Reshaping a nanobody against a winged helix-turn-helix protein

The target is a winged helix-turn-helix domain-containing protein from Natroniella, possibly just one domain of it, and the binder is a 113-residue nanobody (VHH). Nothing here has been measured: every structure and every effect is a prediction.

Target sequence: MKLNYKIWLENEQGERVMGKGLLALLSFIDQTGSINKAAKELEMSYRAAWGKLNKAEEELGYDLIERRSGGRGGGGSRLTEKGNNLLDKFNKFSKKVDQELNIMFLDFFDR

Starting design: EVQLVESGGGVVQPGGSLRLSCVASRIVHSMDYMAWYRQTPGNQRDWLATIRRSGSTSYADSVKGRFTVSRDNAKNTVYLQMNSLRPEDTALYYCRDVVYDYWGQGTLVTVSS

Computed backbone of the complex, before any changes:
Amino acid sequence: MKLNYKIWLENEQGERVMGKGLLALLSFIDQTGSINKAAKELEMSYRAAWGKLNKAEEELGYDLIERRSGGRGGGGSRLTEKGNNLLDKFNKFSKKVDQELNIMFLDFFDR
Amino acid sequence: EVQLVESGGGVVQPGGSLRLSCVASRIVHSMDYMAWYRQTPGNQRDWLATIRRSGSTSYADSVKGRFTVSRDNAKNTVYLQMNSLRPEDTALYYCRDVVYDYWGQGTLVTVSS
Repeated sequence: MKLNYKIWLENEQGERVMGKGLLALLSFIDQTGSINKAAKELEMSYRAAWGKLNKAEEELGYDLIERRSGGRGGGGSRLTEKGNNLLDKFNKFSKKVDQELNIMFLDFFDR
Repeated sequence: EVQLVESGGGVVQPGGSLRLSCVASRIVHSMDYMAWYRQTPGNQRDWLATIRRSGSTSYADSVKGRFTVSRDNAKNTVYLQMNSLRPEDTALYYCRDVVYDYWGQGTLVTVSS
């Protein structure tokens, strides 16, 4: 028997502001420095990737992606400092939840 | 904690094939976004392929048609089948759980005559 679960964050209106899909997108952008490459790595269109980012930024009330001029070939797209902080916090949070759920699952179901 | 362990690396001649495995060592693990990377000395890790829990895949242009990623959810394992290997495929190969940012230790692939 295996445990699977989903975690997402919502605003007070019940709208999703953060989940595994956005986290993965931010992670690939951080790794590549390019929204276009990150979208390809996730098998997602460039338009869909920007749509997800814009919606998240609207709900959060701050930018996740630096709007830099000068970068070409889809390069020059980096996470803002707040974007990096959010990614780091959610990564640490997700790891802790995973660890605690493993302990609880074994306690309740492996006896 | 979750550990990712790659295996299946080795020495192979050009044109040969290898199959890499990446096993998650914990009972509970979602593996929603798993990816393969490779690294040569002095360079950053290069993305090769992504596989989702659904089985949907994406590939880097440099390996498309030669490499195939697959998964066995019952075994908590992701595979990288590498065909038509070339000397430039020589690298340390890593698997990654993207959501949690877990990385394996890597497995070395050497392609030489």

Residues are numbered sequentially along each chain, without an antibody numbering scheme. In the starting design, CDR1 residue D32 forms a salt bridge with target K20, and Y33 rests on target A24 and L42. In CDR2, T50, S56 and S58 hydrogen-bond to the target's K40 to E43 stretch, flanked by framework W47 and D61. In CDR3, V98 covers target A24 and F28, while Y100 lies along the helix carrying target S94, K95 and D98.

Each round mutates the current lead, the best design so far, and is compared with it. Mutations always belong to the binder.

Round 1. For the Y33N and Y102F variant, the predicted verdict is a severely impaired binder. Y33 had covered target A24 and L42, and Y102 had leaned on target K95. The variant has no reliable pose, so its contacts are unknown. Phenylalanine keeps its ring, which makes the small, polar asparagine the likelier culprit.

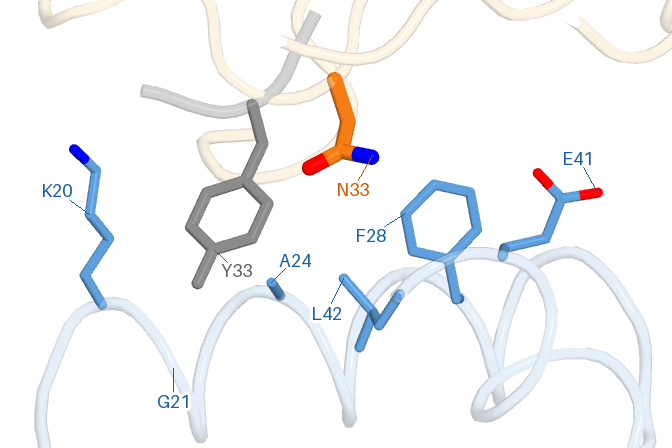
Y33N among target K20, A24, F28 and L42, with the old side chain gray, the new one orange and target residues blue. These views use one predicted model apiece and draw its polar contacts as dashes; a bond that most other predictions lack is treated as absent in the text.

Round 2. Modelling places I27V, V28I, Y59W and V98W below the current lead, with no dependable pose. The first three positions only graze the target, whereas V98 sits against target A24 and F28. Tryptophan may be too bulky there, though four simultaneous changes leave the cause open.

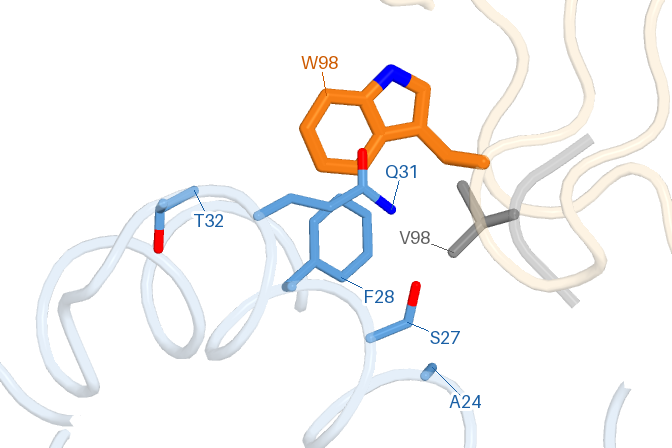
V98W beside target A24, S27, F28 and Q31.

Round 3. The predicted outcome of R53Y, T57I, S58L and Y59R is a large loss, and the binder cannot be placed with confidence. Of the four original residues, only S58 has a substantial role, hydrogen-bonding to the backbone of target K40 and packing against target E43. Leucine has no hydroxyl to offer this polar edge.

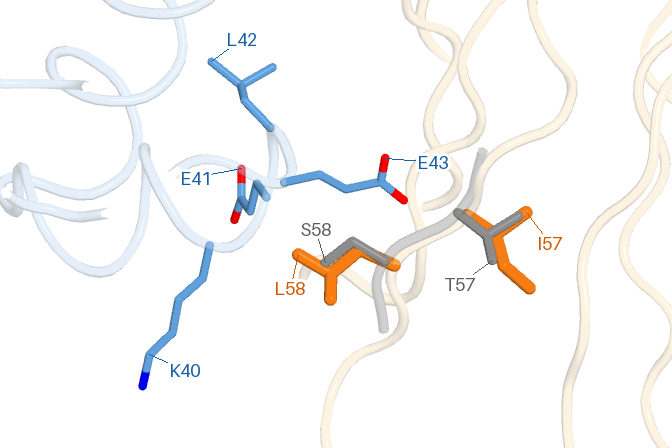
S58L and T57I along target K40 to E43.

Round 4. With V28Q and R53K, the binder is expected to track the current lead closely. Position 28 still brushes target L3, and lysine keeps arginine's charge and faint contact with target N4. Elsewhere, Y100 loses its backbone hydrogen bond to target K95. These peripheral swaps appear to add little and are not kept.

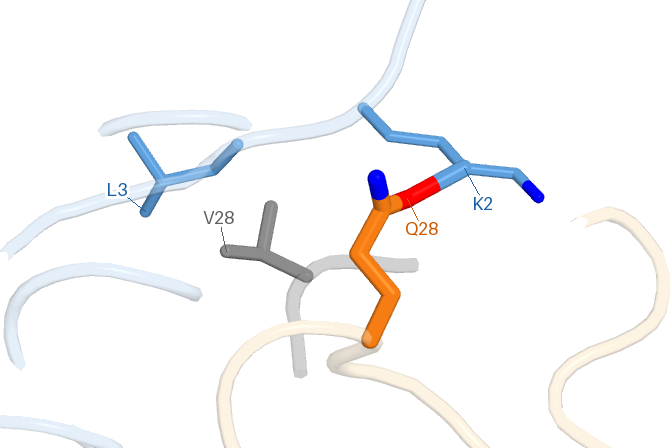
V28Q near target K2 and L3, with the old binder laid onto the new pose.

Round 5. S58D with R96Q yields a much weaker predicted binder, without a trustworthy pose. Both mutations replace hydrogen-bonding residues: S58 reached the backbone of target K40, and R96 reached target S27. Aspartate also brings negative charge toward target E41 and E43, a plausible source of repulsion.

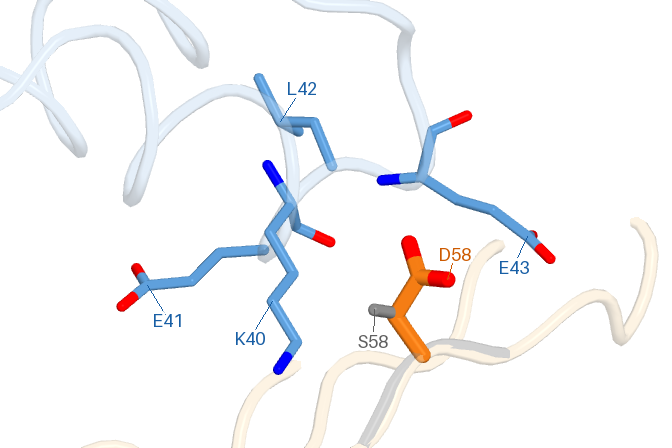
S58D near target K40, E41 and E43, with the variant laid onto the earlier design's pose.

Round 6. Y33I and Y102W land far below the current lead in predicted binding. No convincing pose emerges to show what replaces the tyrosines' contacts with target A24, L42 and K95. Isoleucine is hydrophobic but lacks a broad, flat face, so position 33 may need the ring itself. As in round 1, however, position 102 changes too.

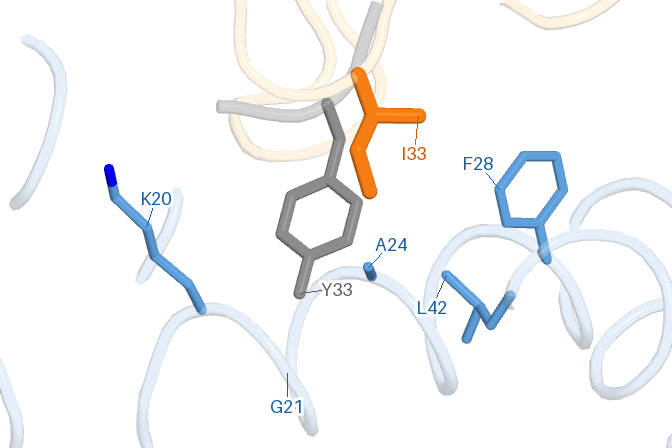
Y33I beside target K20, A24, F28 and L42.

Round 7. The computed effect of V28T and T50H is a heavy loss, leaving the pose unresolved. V28 is marginal and accepted glutamine in round 4. Suspicion therefore falls on T50, whose hydrogen bond to the backbone of target E41 could be hard to reproduce with a larger histidine ring.

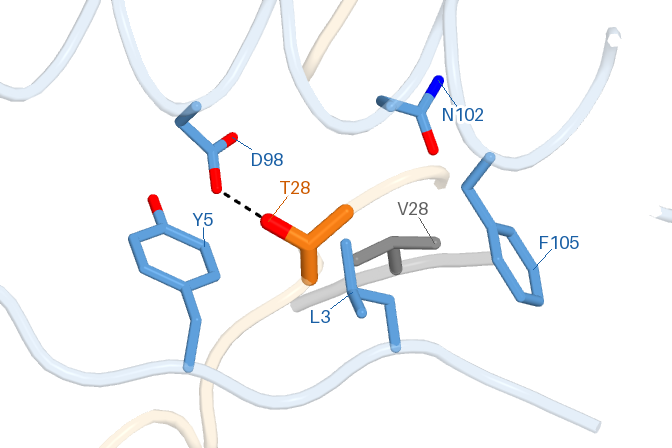
V28T near target L3, Y5, D98 and N102.

Round 8. Carrying S30E and D101F, the binder is expected to underperform the current lead, and its placement is uncertain. S30 had only skimmed target K20, and D101 target N91 and K95. Glutamate near a lysine looks attractive on paper, but these faint contacts do not explain the result.

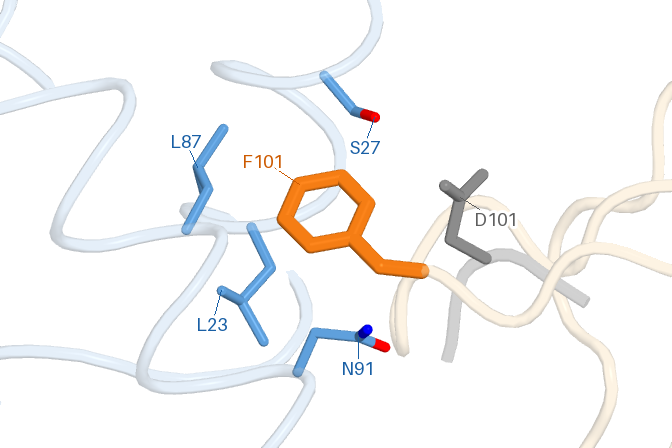
D101F near target L23, S27, L87 and N91.

Round 9. For H29Y, M31L, D32E and V98I, the predicted verdict is an impaired binder with no settled pose. H29 and M31 contribute little direct contact. D32E lengthens the side chain that pairs with target K20, and V98I adds a carbon against target A24 and F28. Even conservative changes may disturb a close fit.

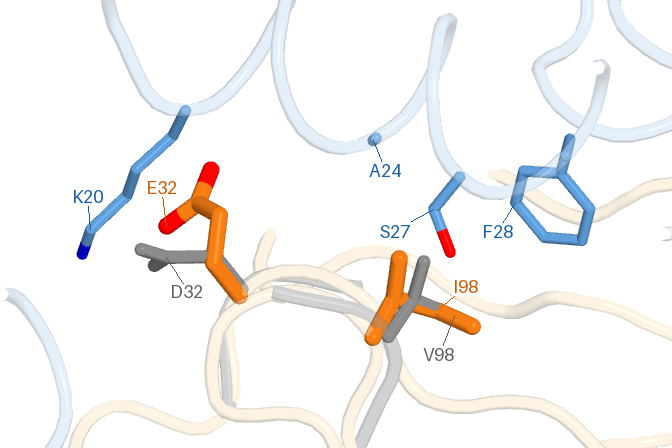
V98I and D32E beside target K20, A24, S27 and F28.

Round 10. Modelling puts T57Q with D101T below the current lead. T101 turns a passing contact with target N91 into a hydrogen bond, and R26 gains a salt bridge with target D98. Q57 stays peripheral, but S56 loses its bond to target E43, and S58 switches from the backbone of target K40 to that of E41. The disturbance in CDR2 may outweigh the gains.

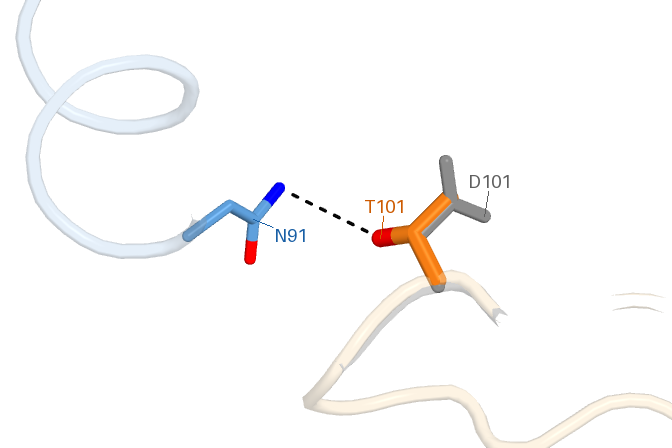
D101T beside target N91.

Round 11. The predicted result of S58K and Y100N is a steep loss, with no credible pose. Lysine replaces the compact hydrogen-bonding serine next to target K40. Asparagine replaces a tyrosine that bonded to target Y5 and covered target S94, K95 and D98, removing much nonpolar surface. Either could be responsible.

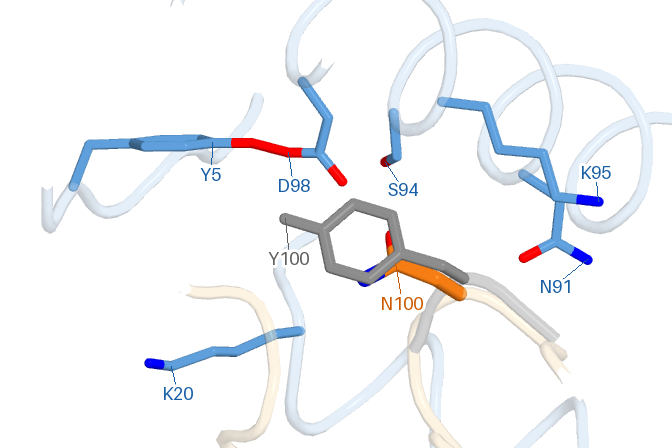
Y100N among target Y5, S94, K95 and D98.

Round 12. With R26Y, R52M, T57V and D101Q, the binder is expected to outbind the current lead. R52 hardly reached target L42, whereas M52 packs on both L42 and E43, as suits a flexible, nonpolar chain beside leucine. Q101 now rests against target N91, while Y26 makes no steady contact and V57 remains peripheral. V28 also gains packing on target Y5, and T50 on target F28. Closer packing probably helps, though no mutation is isolated. All four carry forward.

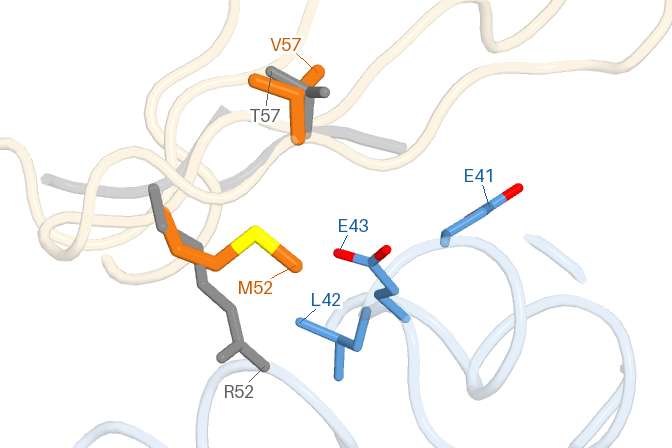
R52M and T57V beside target E41, L42 and E43.

Round 13. For V99P with Y100L, the predicted verdict is an improved binder. Proline keeps valine's contacts with target K20 and L23, adds target A24 and may stiffen CDR3. L100 gives up tyrosine's packing along target S94, K95 and D98, and its backbone hydrogen bond moves from target K95 to N91. Framework W103 now meets target Q31, suggesting that the loop has reseated, although R53 ends up near the like charge of target K6. This becomes the current lead.

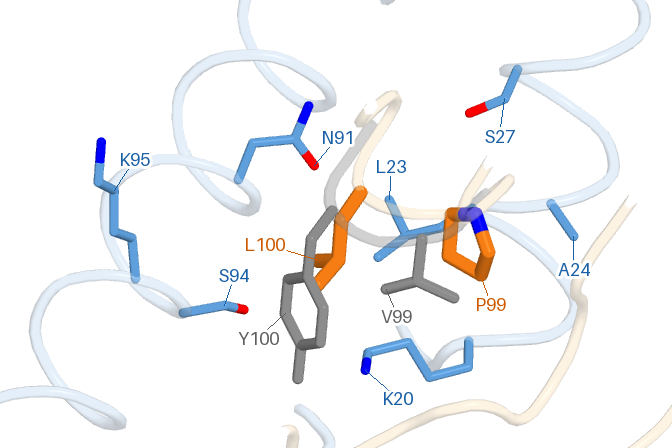
V99P and Y100L among target K20, L23, A24, N91 and K95.

Round 14. Y59D and L100S fall below the current lead in the modelling. D59 gains a backbone hydrogen bond to target K40, but S100 loses the one to target N91. T50 also leaves target F28, and S56 releases target E43. Leucine's bulk may help hold the loop in place, and new bonds from R96 to target S27 and Q31 apparently do not compensate.

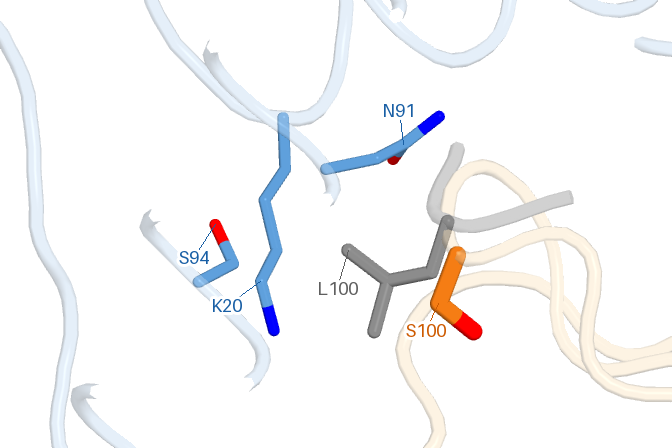
L100S near target K20, N91 and S94.

Round 15. The computed outcome of Y26A, A35V, R53E and S58D is a major loss, and no pose is convincing. Positions 26 and 35 make only slight contact. R53E might be expected to relieve repulsion from target K6, but S58D again puts an acid near target E41 and E43. Every variant lacking S58 has fared very poorly, although always with other mutations present.

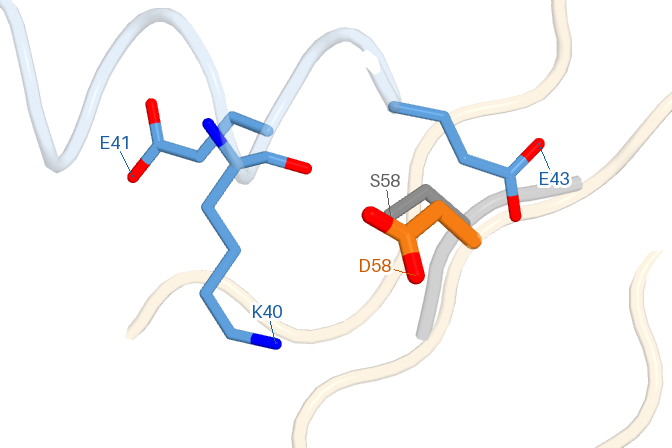
S58D near target K40, E41 and E43, with the variant laid onto the earlier design's pose.

Round 16. With D32N, V57K, Y59I and R96Q, the binder is expected to trail the current lead. Neutral N32 draws back from target K20, while K57 and I59 offer little contact. The shorter Q96 bonds to target Q31 instead of S27. W103 loses its packing on Q31 and S56 its bond to target E43, so the new polar contacts seem to come at the expense of established ones.

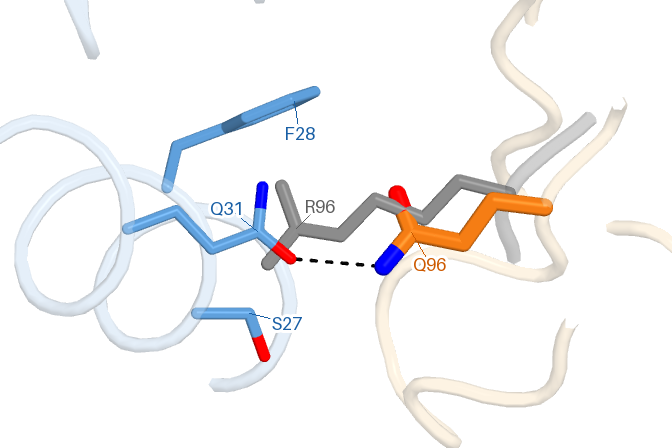
R96Q beside target S27, F28 and Q31.

Round 17. R53S with Y102I gives a better predicted binder. Serine makes no steady contact, but removes the positive charge beside target K6. I102 packs on target K95, which the lead's tyrosine only brushed, plausibly using lysine's hydrocarbon stem. V2 joins it there, and I27 gains contacts with target N4 and D98, while D32 loses its packing on target K20 and N73 and N76 let go of target K2. Charge relief and packing may both contribute, and both mutations are kept.

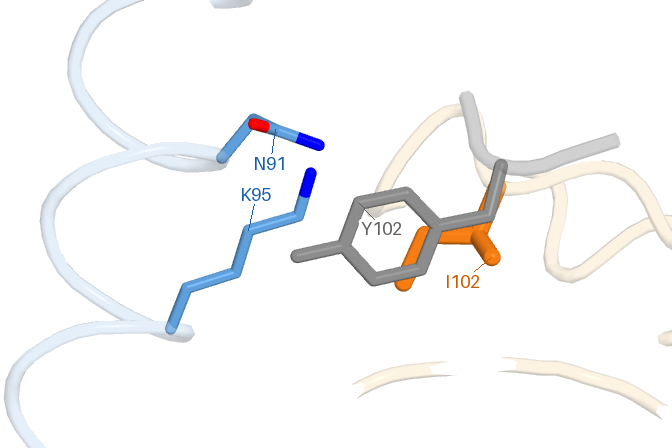
Y102I beside target N91 and K95.

Round 18. Modelling places S56D, V98T, L100A and I102A far below the current lead, without a reliable pose. Aspartate sets a negative charge where S56 bonded to target E43, and threonine brings a hydroxyl to target A24 and F28. The alanines shorten side chains that packed on target F90, S94 and K95. Any of these could hurt.

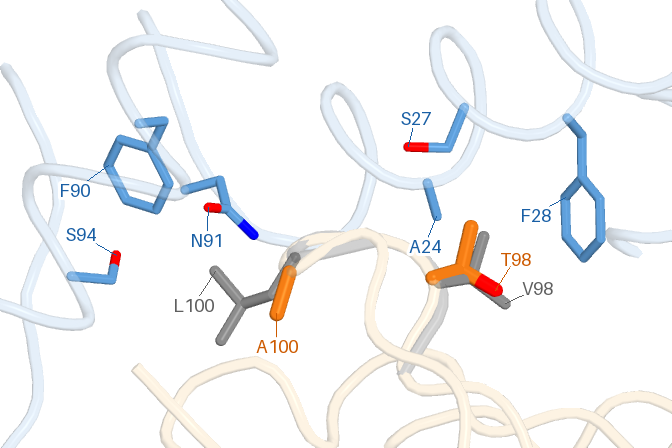
V98T and L100A among target A24, F28, F90 and S94, with the variant laid onto the earlier design's pose.

Round 19. The predicted effect of Y26R and P99V, which restore two starting residues, is a loss. R26 only grazes the target, and V99 keeps target K20 and L23 but loses A24. V2 also leaves target K95, and I27 shifts from target N4 and Y5 to K2 and F105. This supports a role for proline, though Y26R could share the blame.

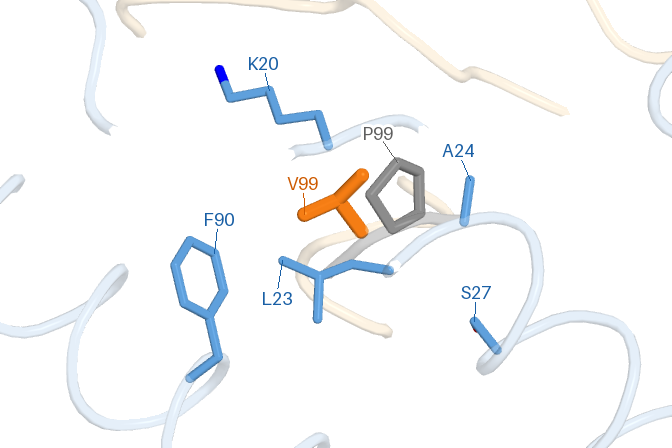
P99V beside target K20, L23 and A24.

The best design overall comes from round 17 and carries R26Y, R52M, R53S, T57V, V99P, Y100L, D101Q and Y102I. It has a confidently modelled interface and is predicted to bind far better than the starting design.

Final design: EVQLVESGGGVVQPGGSLRLSCVASYIVHSMDYMAWYRQTPGNQRDWLATIMSSGSVSYADSVKGRFTVSRDNAKNTVYLQMNSLRPEDTALYYCRDVPLQIWGQGTLVTVSS

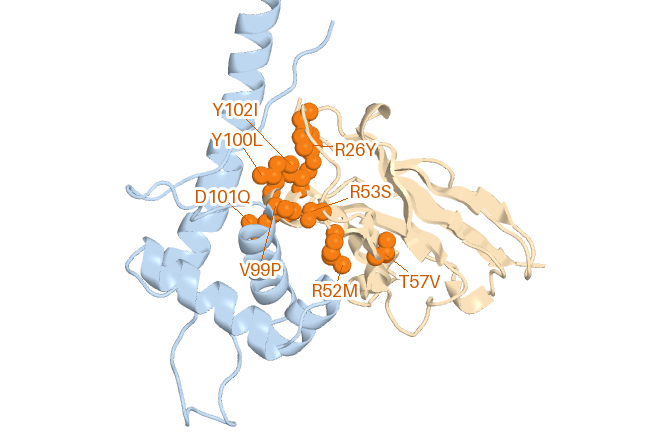
The final complex, with the target pale blue, the binder pale orange and side chains that differ from the start shown as orange spheres.

The predictions favor close nonpolar packing over target L23, A24, F28 and L42, supplied by aromatic Y33 and W47, flexible M52, and compact V98 and P99. Along the target helix from L87 to K95, they favor medium-sized hydrophobic residues at binder positions 100 and 102, with neutral glutamine between them. At the target's K40 to E43 edge, they favor small hydroxyl-bearing residues at binder positions 50, 56 and 58, alongside the D61 salt bridge to target K40.

They argue against acids at binder positions 56 and 58, positive charge near target K6, loss of the ring at 33, larger or more polar residues at 98, and small side chains at 100. Because every round combines mutations, these preferences remain inferences.